Designing a Minibinder Against an Archaeal Reverse Transcriptase-Like Protein

The target is a reverse transcriptase-like protein from Archaea, and the sequence shown may be only one of its domains. The binder is a small protein of 81 residues. Every structure here is computed, and every verdict rests on a predicted interface score, not a measured affinity.

Target sequence: MDLVIYTDGASRNNPGNAAIGYLITNGKKELERGGEYLGVATNNQAEYRALIKALKEARKYNPNKITCYSDSNLMVNQLKGDWKVKEPQLKDLHSNIKELEKKFEKVHYKHVKRDNPGIQKCDKQANEVLDLHTKSI
Starting binder: MKKKYAIIRVEPKKGEVIFPANKYRTKEEAKEYVKEKPPYKGFNIVKAEIVSTKDSFVLHIKDDNGDEVLYFVINLEALLQ

Computed backbone of the complex, before any changes:
């Protein structure tokens, strides 16, 4: 099967309390959505970690092709090889994604705007997790 | 109306599994219950993960003392298939 994946990473105050959200679909229906609290991270770190989480979760569906949508123009262009990764912490995250790619036949990355419905669902998941952390303190 | 969703609470460090008696009509009602407040006062979340599918919802939280709570919201009708 082919997967269509949306991811979003959010950090409050950048860096600050951060979380990720993801949505995995088969192009027609939602298979899974989730979120994870990251602790303190930057927006760019959260975007990468959201994609790492989504690709790890995608393995159980045994996909042929994965298309990943993100509103991070930076991350998308870095993963496509069009832009260099200069930040050391992002280099590590970028390398993790390149290792994860090897577990799949084909992975594509595409940029979409933040108002995309799939991205908005991911934003909601990230905020749900951030709200859980806020209530605990 | 059928109440087909149940909550299971697991505390792995204590080796406890808790089956609250309440059932729910929808996954969203059960989700709201488990998200309403931390498990106890002083549970400071340092890890939190949510995973949701059509028939299930899992909340996994961990505090700064290493205590963990997992909530499983499950569709009882889906288990019987």

The site on the target has two parts. One is a strand running from Leu31 to Tyr37, with Tyr22 nearby. The other is helical, from Lys124 to Ser136, and mixes charged residues with nonpolar Val129 and Leu132. In the starting model, binder strand 3 lies along the target strand: the backbones of binder Ala48, Ile50 and Ser52 hydrogen-bond with those of target Tyr37, Gly35 and Arg33. Binder helix 1 and the loop after it face the target helices. Each trial below changes the current lead, which is replaced only when a variant is predicted to be better.

Trial 1. The mutations are Glu36Ser/Glu49Ser. On binder helix 1, Glu36 only grazes target Lys135. On strand 3, Glu49 forms a salt bridge with target Lys53 but also sits near the like charge of target Glu57. As far as binding the target goes, the pair is predicted to be beneficial, by a plain margin, and becomes the current lead. Ser36 has no steady target contact, while Ser49 packs against target Glu36. Relief from the repulsion near Glu57 may outweigh the lost salt bridge, but the two changes are not separated.

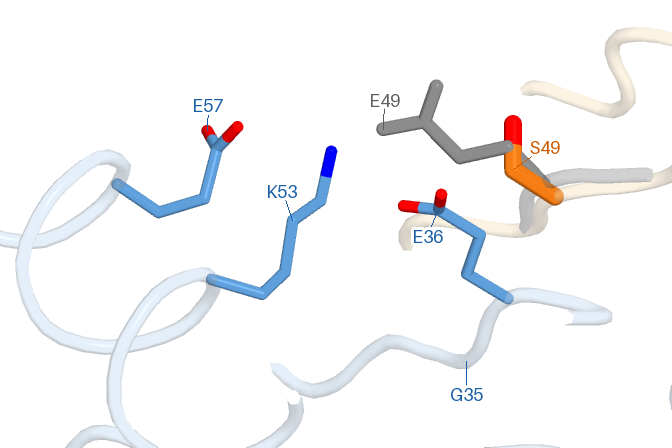
Close-up of Glu49Ser with target residues Gly35, Glu36, Lys53 and Glu57; the old side chain is gray, the new one orange and the target blue. Here and below, any dashes link polar atoms that lie close in one sampled model; only those that persist from model to model count as bonds in the text.

Trial 2. The mutation is Val46Asp, on binder strand 3. Val46 lightly touches target Tyr37 and His133. Val46Asp is predicted to make binding much weaker, so the lead stands. The model no longer places the binder reliably, so there are no new contacts to read. Putting a negative charge where a nonpolar side chain sat may contribute, though Val46's slight contacts do not explain so large a loss.

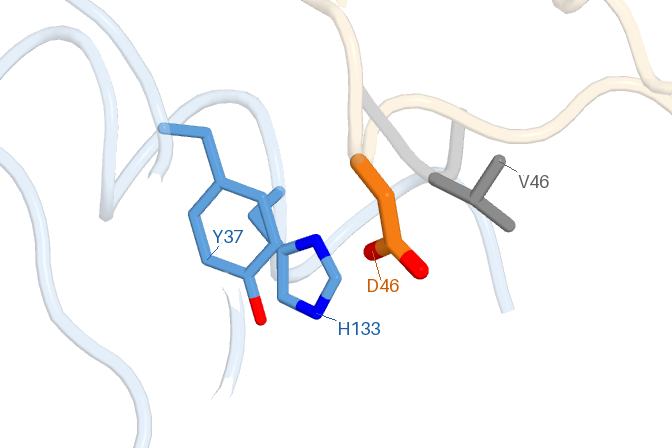
Close-up of Val46Asp with target residues Tyr37 and His133.

Trial 3. The mutations are Ile45Gln/Thr53Phe, both on binder strand 3. Ile45 packs against target Ser136 and hydrogen-bonds to it through its backbone; Thr53 brushes target Leu31 and Glu32. Engineered into the current lead, the pair is predicted to loosen binding to the target severely, and it is dropped. Again no dependable placement emerges. Polar glutamine may be a poor substitute for isoleucine's nonpolar packing, but phenylalanine's share is unknown.

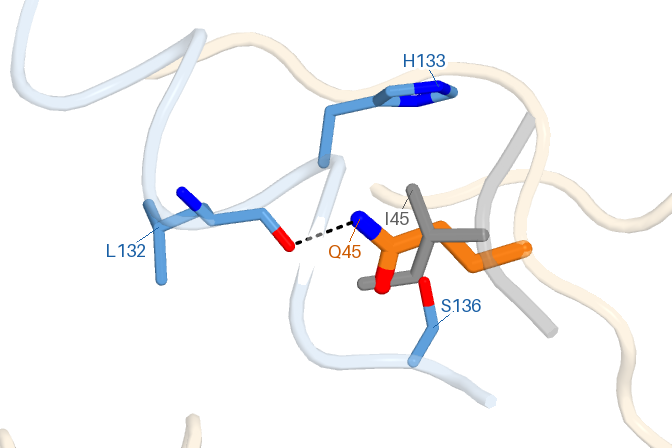
Close-up of Ile45Gln with target residues Leu132, His133 and Ser136.

Trial 4. The mutation is Asn44Glu, in the loop before strand 3. Asn44 makes only light contact with target Ser136. For variant Asn44Glu, the predicted affinity is decreased relative to the current lead, by a plain margin, and the lead is kept. Glu44 now grazes target Ile137. Elsewhere, binder Lys35 stops packing on target Glu128 and Leu132, and Ile50 trades Gly34 for Leu132. The added charge finds no partner on the target, which may be part of the cost.

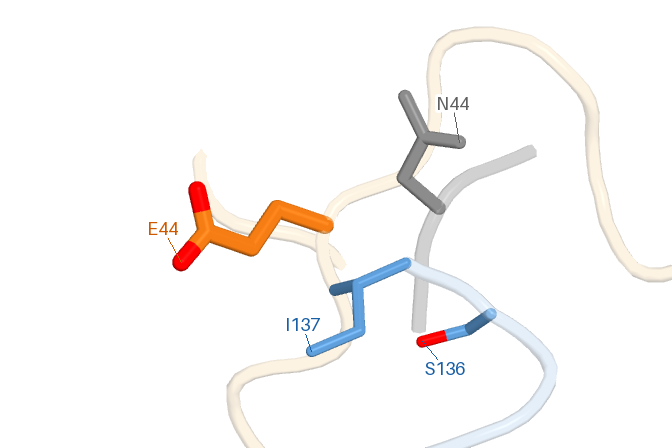
Close-up of Asn44Glu with target residues Ser136 and Ile137.

Trial 5. The mutation is Ile50Thr, in the middle of binder strand 3. Ile50 pairs with target Gly35 through its backbone and packs on target Gly34, Gly35, Glu128 and Val129. As far as binding the target goes, Ile50Thr is predicted to be neutral, and the lead does not change. Thr50 keeps the backbone pairing, and its side chain adds a hydrogen bond to the backbone of Gly35. That bond may offset the lost packing.

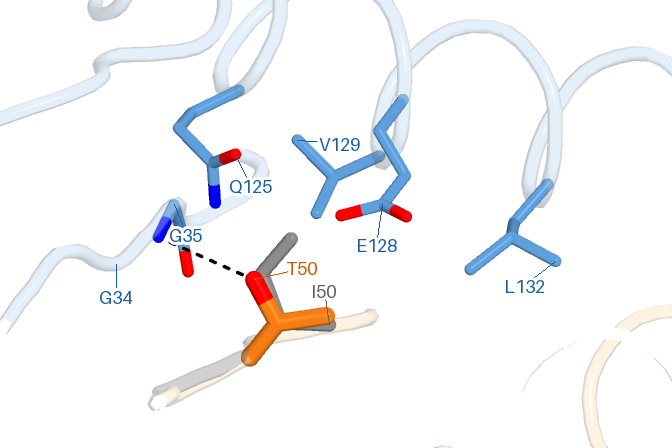
Close-up of Ile50Thr with target residues Gly34, Gly35, Gln125, Glu128, Val129 and Leu132.

Trial 6. The mutation is Ser52Trp, further along binder strand 3. Ser52 meets the target through backbone pairing with Arg33. Ser52Trp is predicted to make binding weaker, a plain loss, and is not kept. The pairing survives and Trp52 packs on target Arg33, but binder Ile50 no longer packs on Gly34 and Gly35, nor binder Lys35 on Leu132. Tryptophan's bulk may disturb its neighbors more than its own contact repays.

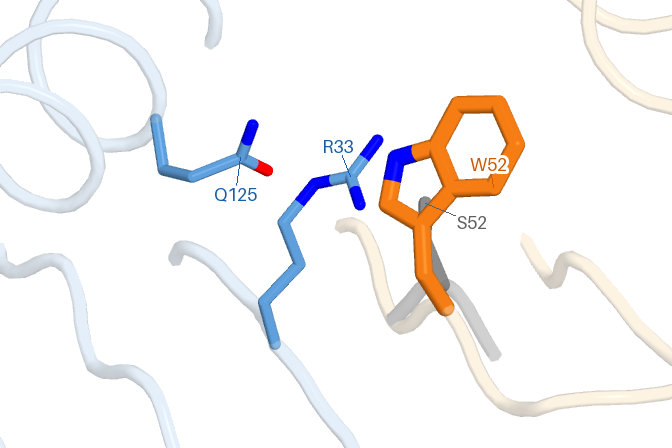
Close-up of Ser52Trp with target residues Arg33 and Gln125.

Trial 7. The mutations are Ile50Asn/Ser52Gln, on binder strand 3. Ile50 packs on target Gly34, Gly35, Glu128 and Val129 and pairs with Gly35; Ser52 pairs with target Arg33. Engineered into the current lead, the double mutation is predicted to loosen binding to the target, again plainly, so the lead remains. Both backbone pairings hold. Asn50's side chain hydrogen-bonds to Gln125 and to the backbone of Gly35, and Gln52 packs on Arg33. These polar gains may not repay the lost packing of Ile50, though the pair leaves the blame unassigned.

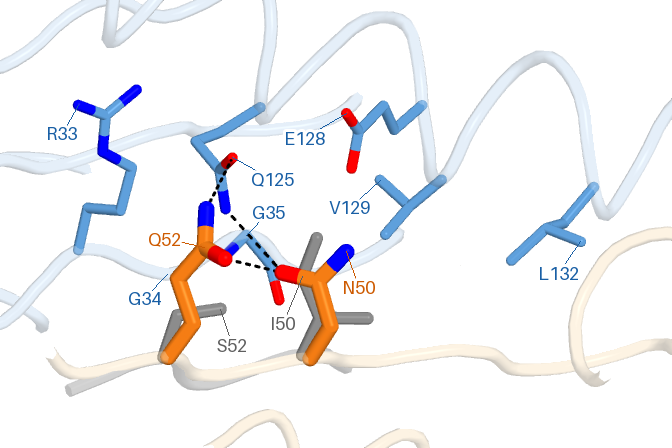
Close-up of Ile50Asn and Ser52Gln with target residues Arg33, Gly34, Gly35, Gln125, Glu128, Val129 and Leu132.

Trial 8. The mutations are Ile45Arg/Ala48Gly, on binder strand 3. Ile45 packs on target Ser136 and hydrogen-bonds to it by its backbone; Ala48 pairs with target Tyr37, backbone to backbone. For this variant, the predicted affinity is sharply decreased relative to the current lead, which stays in place. The model finds no trustworthy arrangement of the two proteins. A charged arginine replacing a nonpolar side chain at position 45 is a likely contributor, but glycine's effect cannot be told apart.

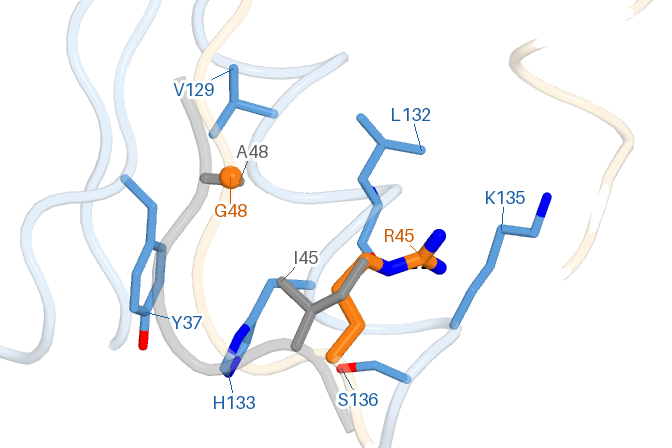
Close-up of Ile45Arg and Ala48Gly with target residues Tyr37, Val129, Leu132, His133, Lys135 and Ser136.

Trial 9. The mutation is Val51Phe, on binder strand 3. Val51 packs on target Glu32. As far as binding the target goes, Val51Phe is predicted to be neutral, and the lead is unchanged. Phe51 packs on the same glutamate, while neighboring Ile50 gives up Gly34 and picks up Gln125. The larger aromatic ring seems to fit here without reaching anything new, which would explain the even result.

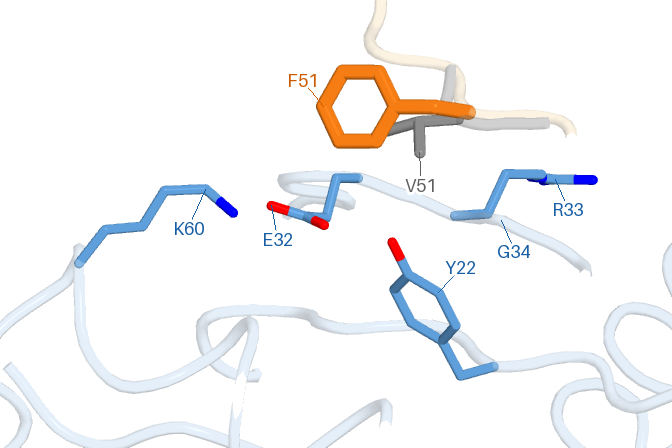
Close-up of Val51Phe with target residues Tyr22, Glu32, Arg33, Gly34 and Lys60.

Trial 10. The mutation is Lys35Leu, on binder helix 1. Lys35 packs on target Glu128 and Leu132 and forms a salt bridge with Glu128. Lys35Leu is predicted to make binding much stronger, and the variant becomes the current lead. Leu35 still packs on Glu128, without the salt bridge. Nearby, the backbone of binder Ser36 now hydrogen-bonds to target Lys135, and binder Pro38 packs on Lys135. Binder Lys31 comes close to the like charge of target Lys124. A nonpolar side chain may be cheaper to bury here than a charged one.

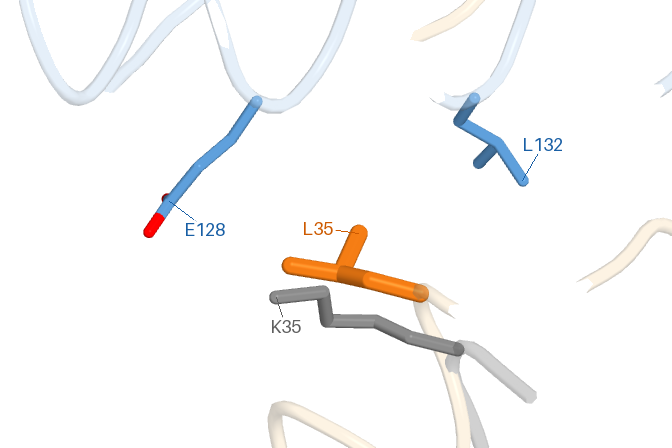
Close-up of Lys35Leu with target residues Glu128 and Leu132.

Trial 11. The mutations are Pro38Ile/Ile61Arg. Pro38, in the loop after binder helix 1, packs on target Lys135 and Ser136; Ile61, on strand 4, grazes target Leu132. Engineered into the current lead, the pair is predicted to loosen binding to the target severely, and it is discarded. The binder shifts on the target. Ile38, Arg61, Ala48 and Ile50 all pack on Leu132, but Leu35 leaves Glu128 and Ser36 loses its hydrogen bond to Lys135. Arginine's charge against nonpolar Leu132 may be unfavorable; the pair does not settle it.

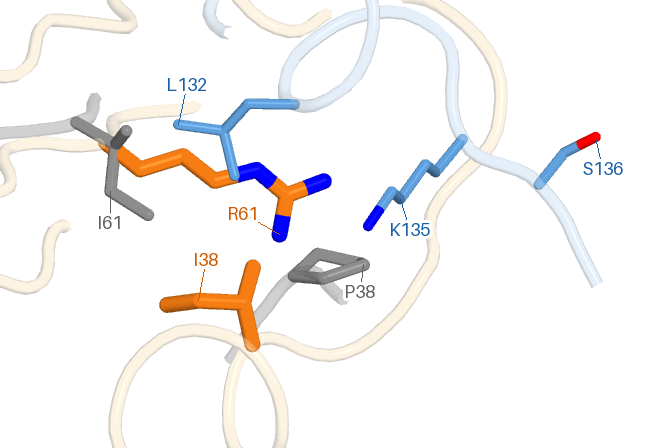
Close-up of Pro38Ile and Ile61Arg with target residues Leu132, Lys135 and Ser136.

Trial 12. The mutations are Ala48Leu/Ile50Asn, on binder strand 3. Ala48 pairs with target Tyr37; Ile50 pairs with target Gly35 and packs on Gly34, Gly35, Gln125 and Val129. For this variant, the predicted affinity is far below that of the current lead, which holds. Both pairings persist, Leu48 packs on Val129, Leu132 and His133, and Asn50's side chain hydrogen-bonds to the backbone of Gly35. Yet Leu35's packing on Glu128 and Ser36's bond to Lys135 disappear. Leucine's extra size may push helix 1 away, but Asn50 could also be responsible.

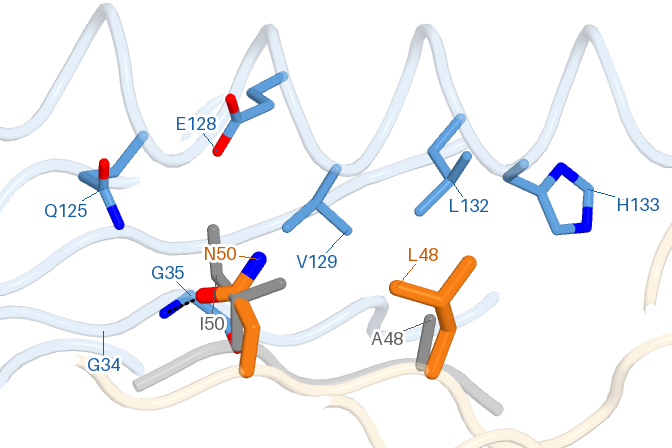
Close-up of Ala48Leu and Ile50Asn with target residues Gly34, Gly35, Gln125, Glu128, Val129, Leu132 and His133.

Trial 13. The mutations are Asn44Ser/Val46Ile. Asn44, in the loop, lightly touches target Ser136, and Val46, on strand 3, lightly touches target Tyr37. As far as binding the target goes, the pair is predicted to be strongly detrimental, and the lead stays. Both new side chains keep the same light contacts. The change shows up on helix 1, where Leu35 moves from Glu128 to Leu132 and Ser36 loses its bond to Lys135. Nothing at the mutated positions explains why such mild swaps cost so much.

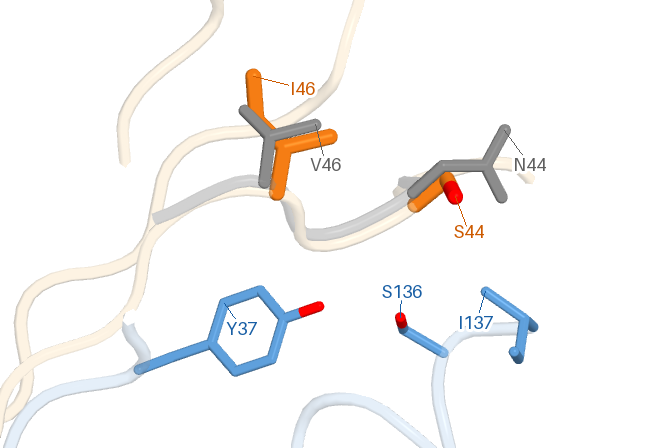
Close-up of Asn44Ser and Val46Ile with target residues Tyr37, Ser136 and Ile137.

Trial 14. The mutation is Leu35His, on binder helix 1. Leu35 packs on target Glu128. Leu35His is predicted to make binding much weaker, so leucine stays. His35 packs on target Leu132 and hydrogen-bonds to Lys135 through its backbone, but Ser36 loses its own bond to Lys135, and Pro38 its packing there. Histidine is more polar than leucine, which may make it less suited to this spot.

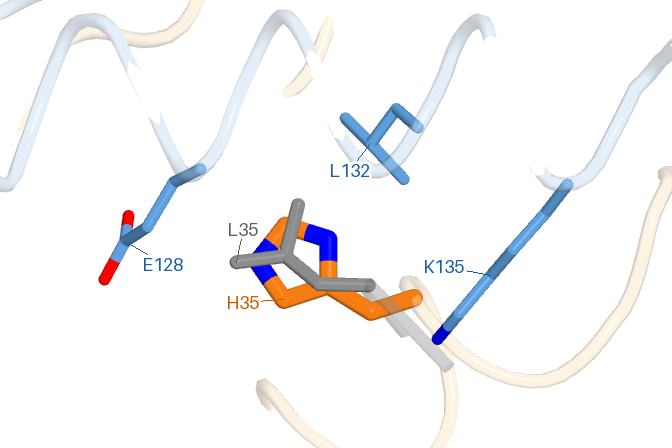
Close-up of Leu35His with target residues Glu128, Leu132 and Lys135.

Trial 15. The mutations are Lys37Arg/Ala48Arg. Lys37, in the loop after helix 1, barely reaches target Leu132; Ala48 pairs with target Tyr37 through its backbone. Engineered into the current lead, the pair is predicted to loosen binding to the target severely, and it is set aside. No reliable placement survives. Lys37Arg preserves charge, whereas Ala48Arg adds both charge and length, so the second looks the likelier culprit, though this trial alone cannot show it.

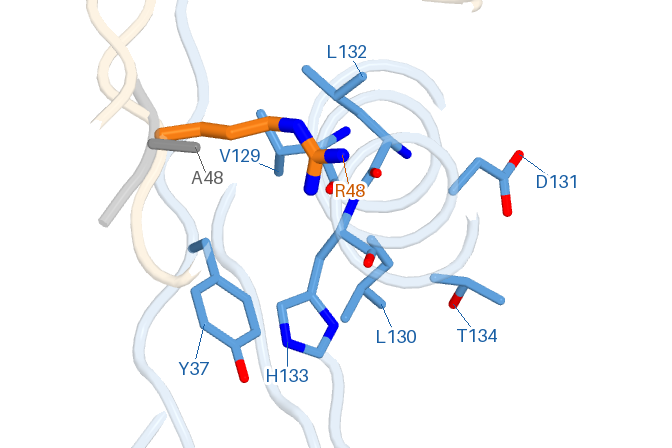
Close-up of Ala48Arg, laid onto the earlier design's pose, with target residues Tyr37, Val129, Leu130, Asp131, Leu132, His133 and Thr134.

Trial 16. The mutation is Ala48Arg alone. Ala48 again contributes backbone pairing with target Tyr37. For variant Ala48Arg, the predicted affinity is greatly decreased relative to the current lead, which is retained. As with the pair, the model cannot place the binder with confidence. This mutation is therefore enough by itself to cause a large predicted loss, probably because a long, charged side chain replaces a very small one.

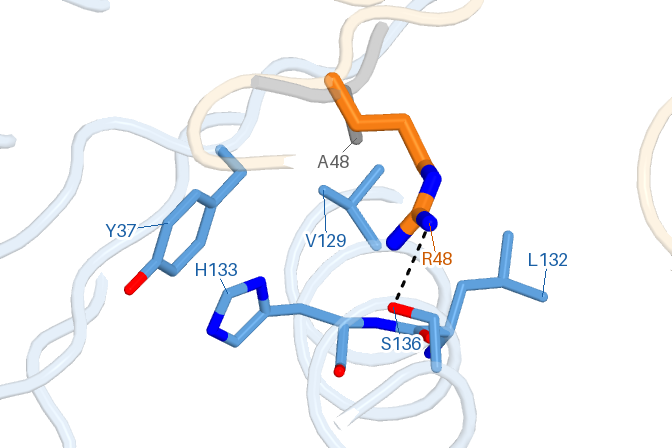
Close-up of Ala48Arg with target residues Tyr37, Val129, Leu132, His133 and Ser136.

The best design overall is the lead from Trial 10, carrying Glu36Ser, Glu49Ser and Lys35Leu. It is predicted to bind far better than the starting design.

Final binder: MKKKYAIIRVEPKKGEVIFPANKYRTKEEAKEYVLSKPPYKGFNIVKASIVSTKDSFVLHIKDDNGDEVLYFVINLEALLQ

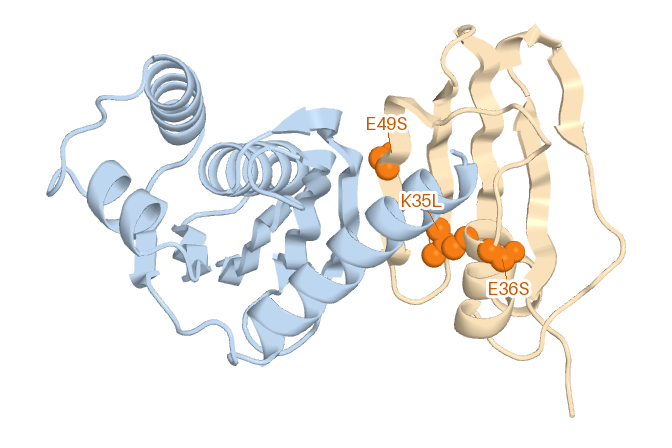
The whole final complex, with the target pale blue, the binder pale orange and the side chains that differ from the start shown as orange spheres.

What does this target want from a binder? The predictions favor a strand that pairs with the target strand at Tyr37, Gly35 and Arg33, backed by a helix whose contact with Glu128 is nonpolar. At position 35, leucine is preferred over both lysine and histidine, each compared singly. Position 48 should stay small: arginine alone is ruinous in the model, and leucine and glycine fail in pairs. At position 45, keep the nonpolar isoleucine, since glutamine and arginine both appear in failed pairs.

Position 50 accepts isoleucine or threonine, at least before Leu35 is in place, while asparagine appears only in losing pairs. Position 51 takes valine or phenylalanine equally well, with the same caveat. Position 52 favors small serine over tryptophan; glutamine is tested only in a losing pair. Serines at 36 and 49 help as a pair. Asn44 and Val46 are best left alone, even though their contacts are slight and do not say why. Pro38 and Ile61 also look worth keeping, on the weaker evidence of one double mutation.

Above all, avoid adding charge or bulk along the pairing strand without a clear place for it, and do not judge a mutation by its new contacts alone: several variants gain contacts and are still predicted to bind worse.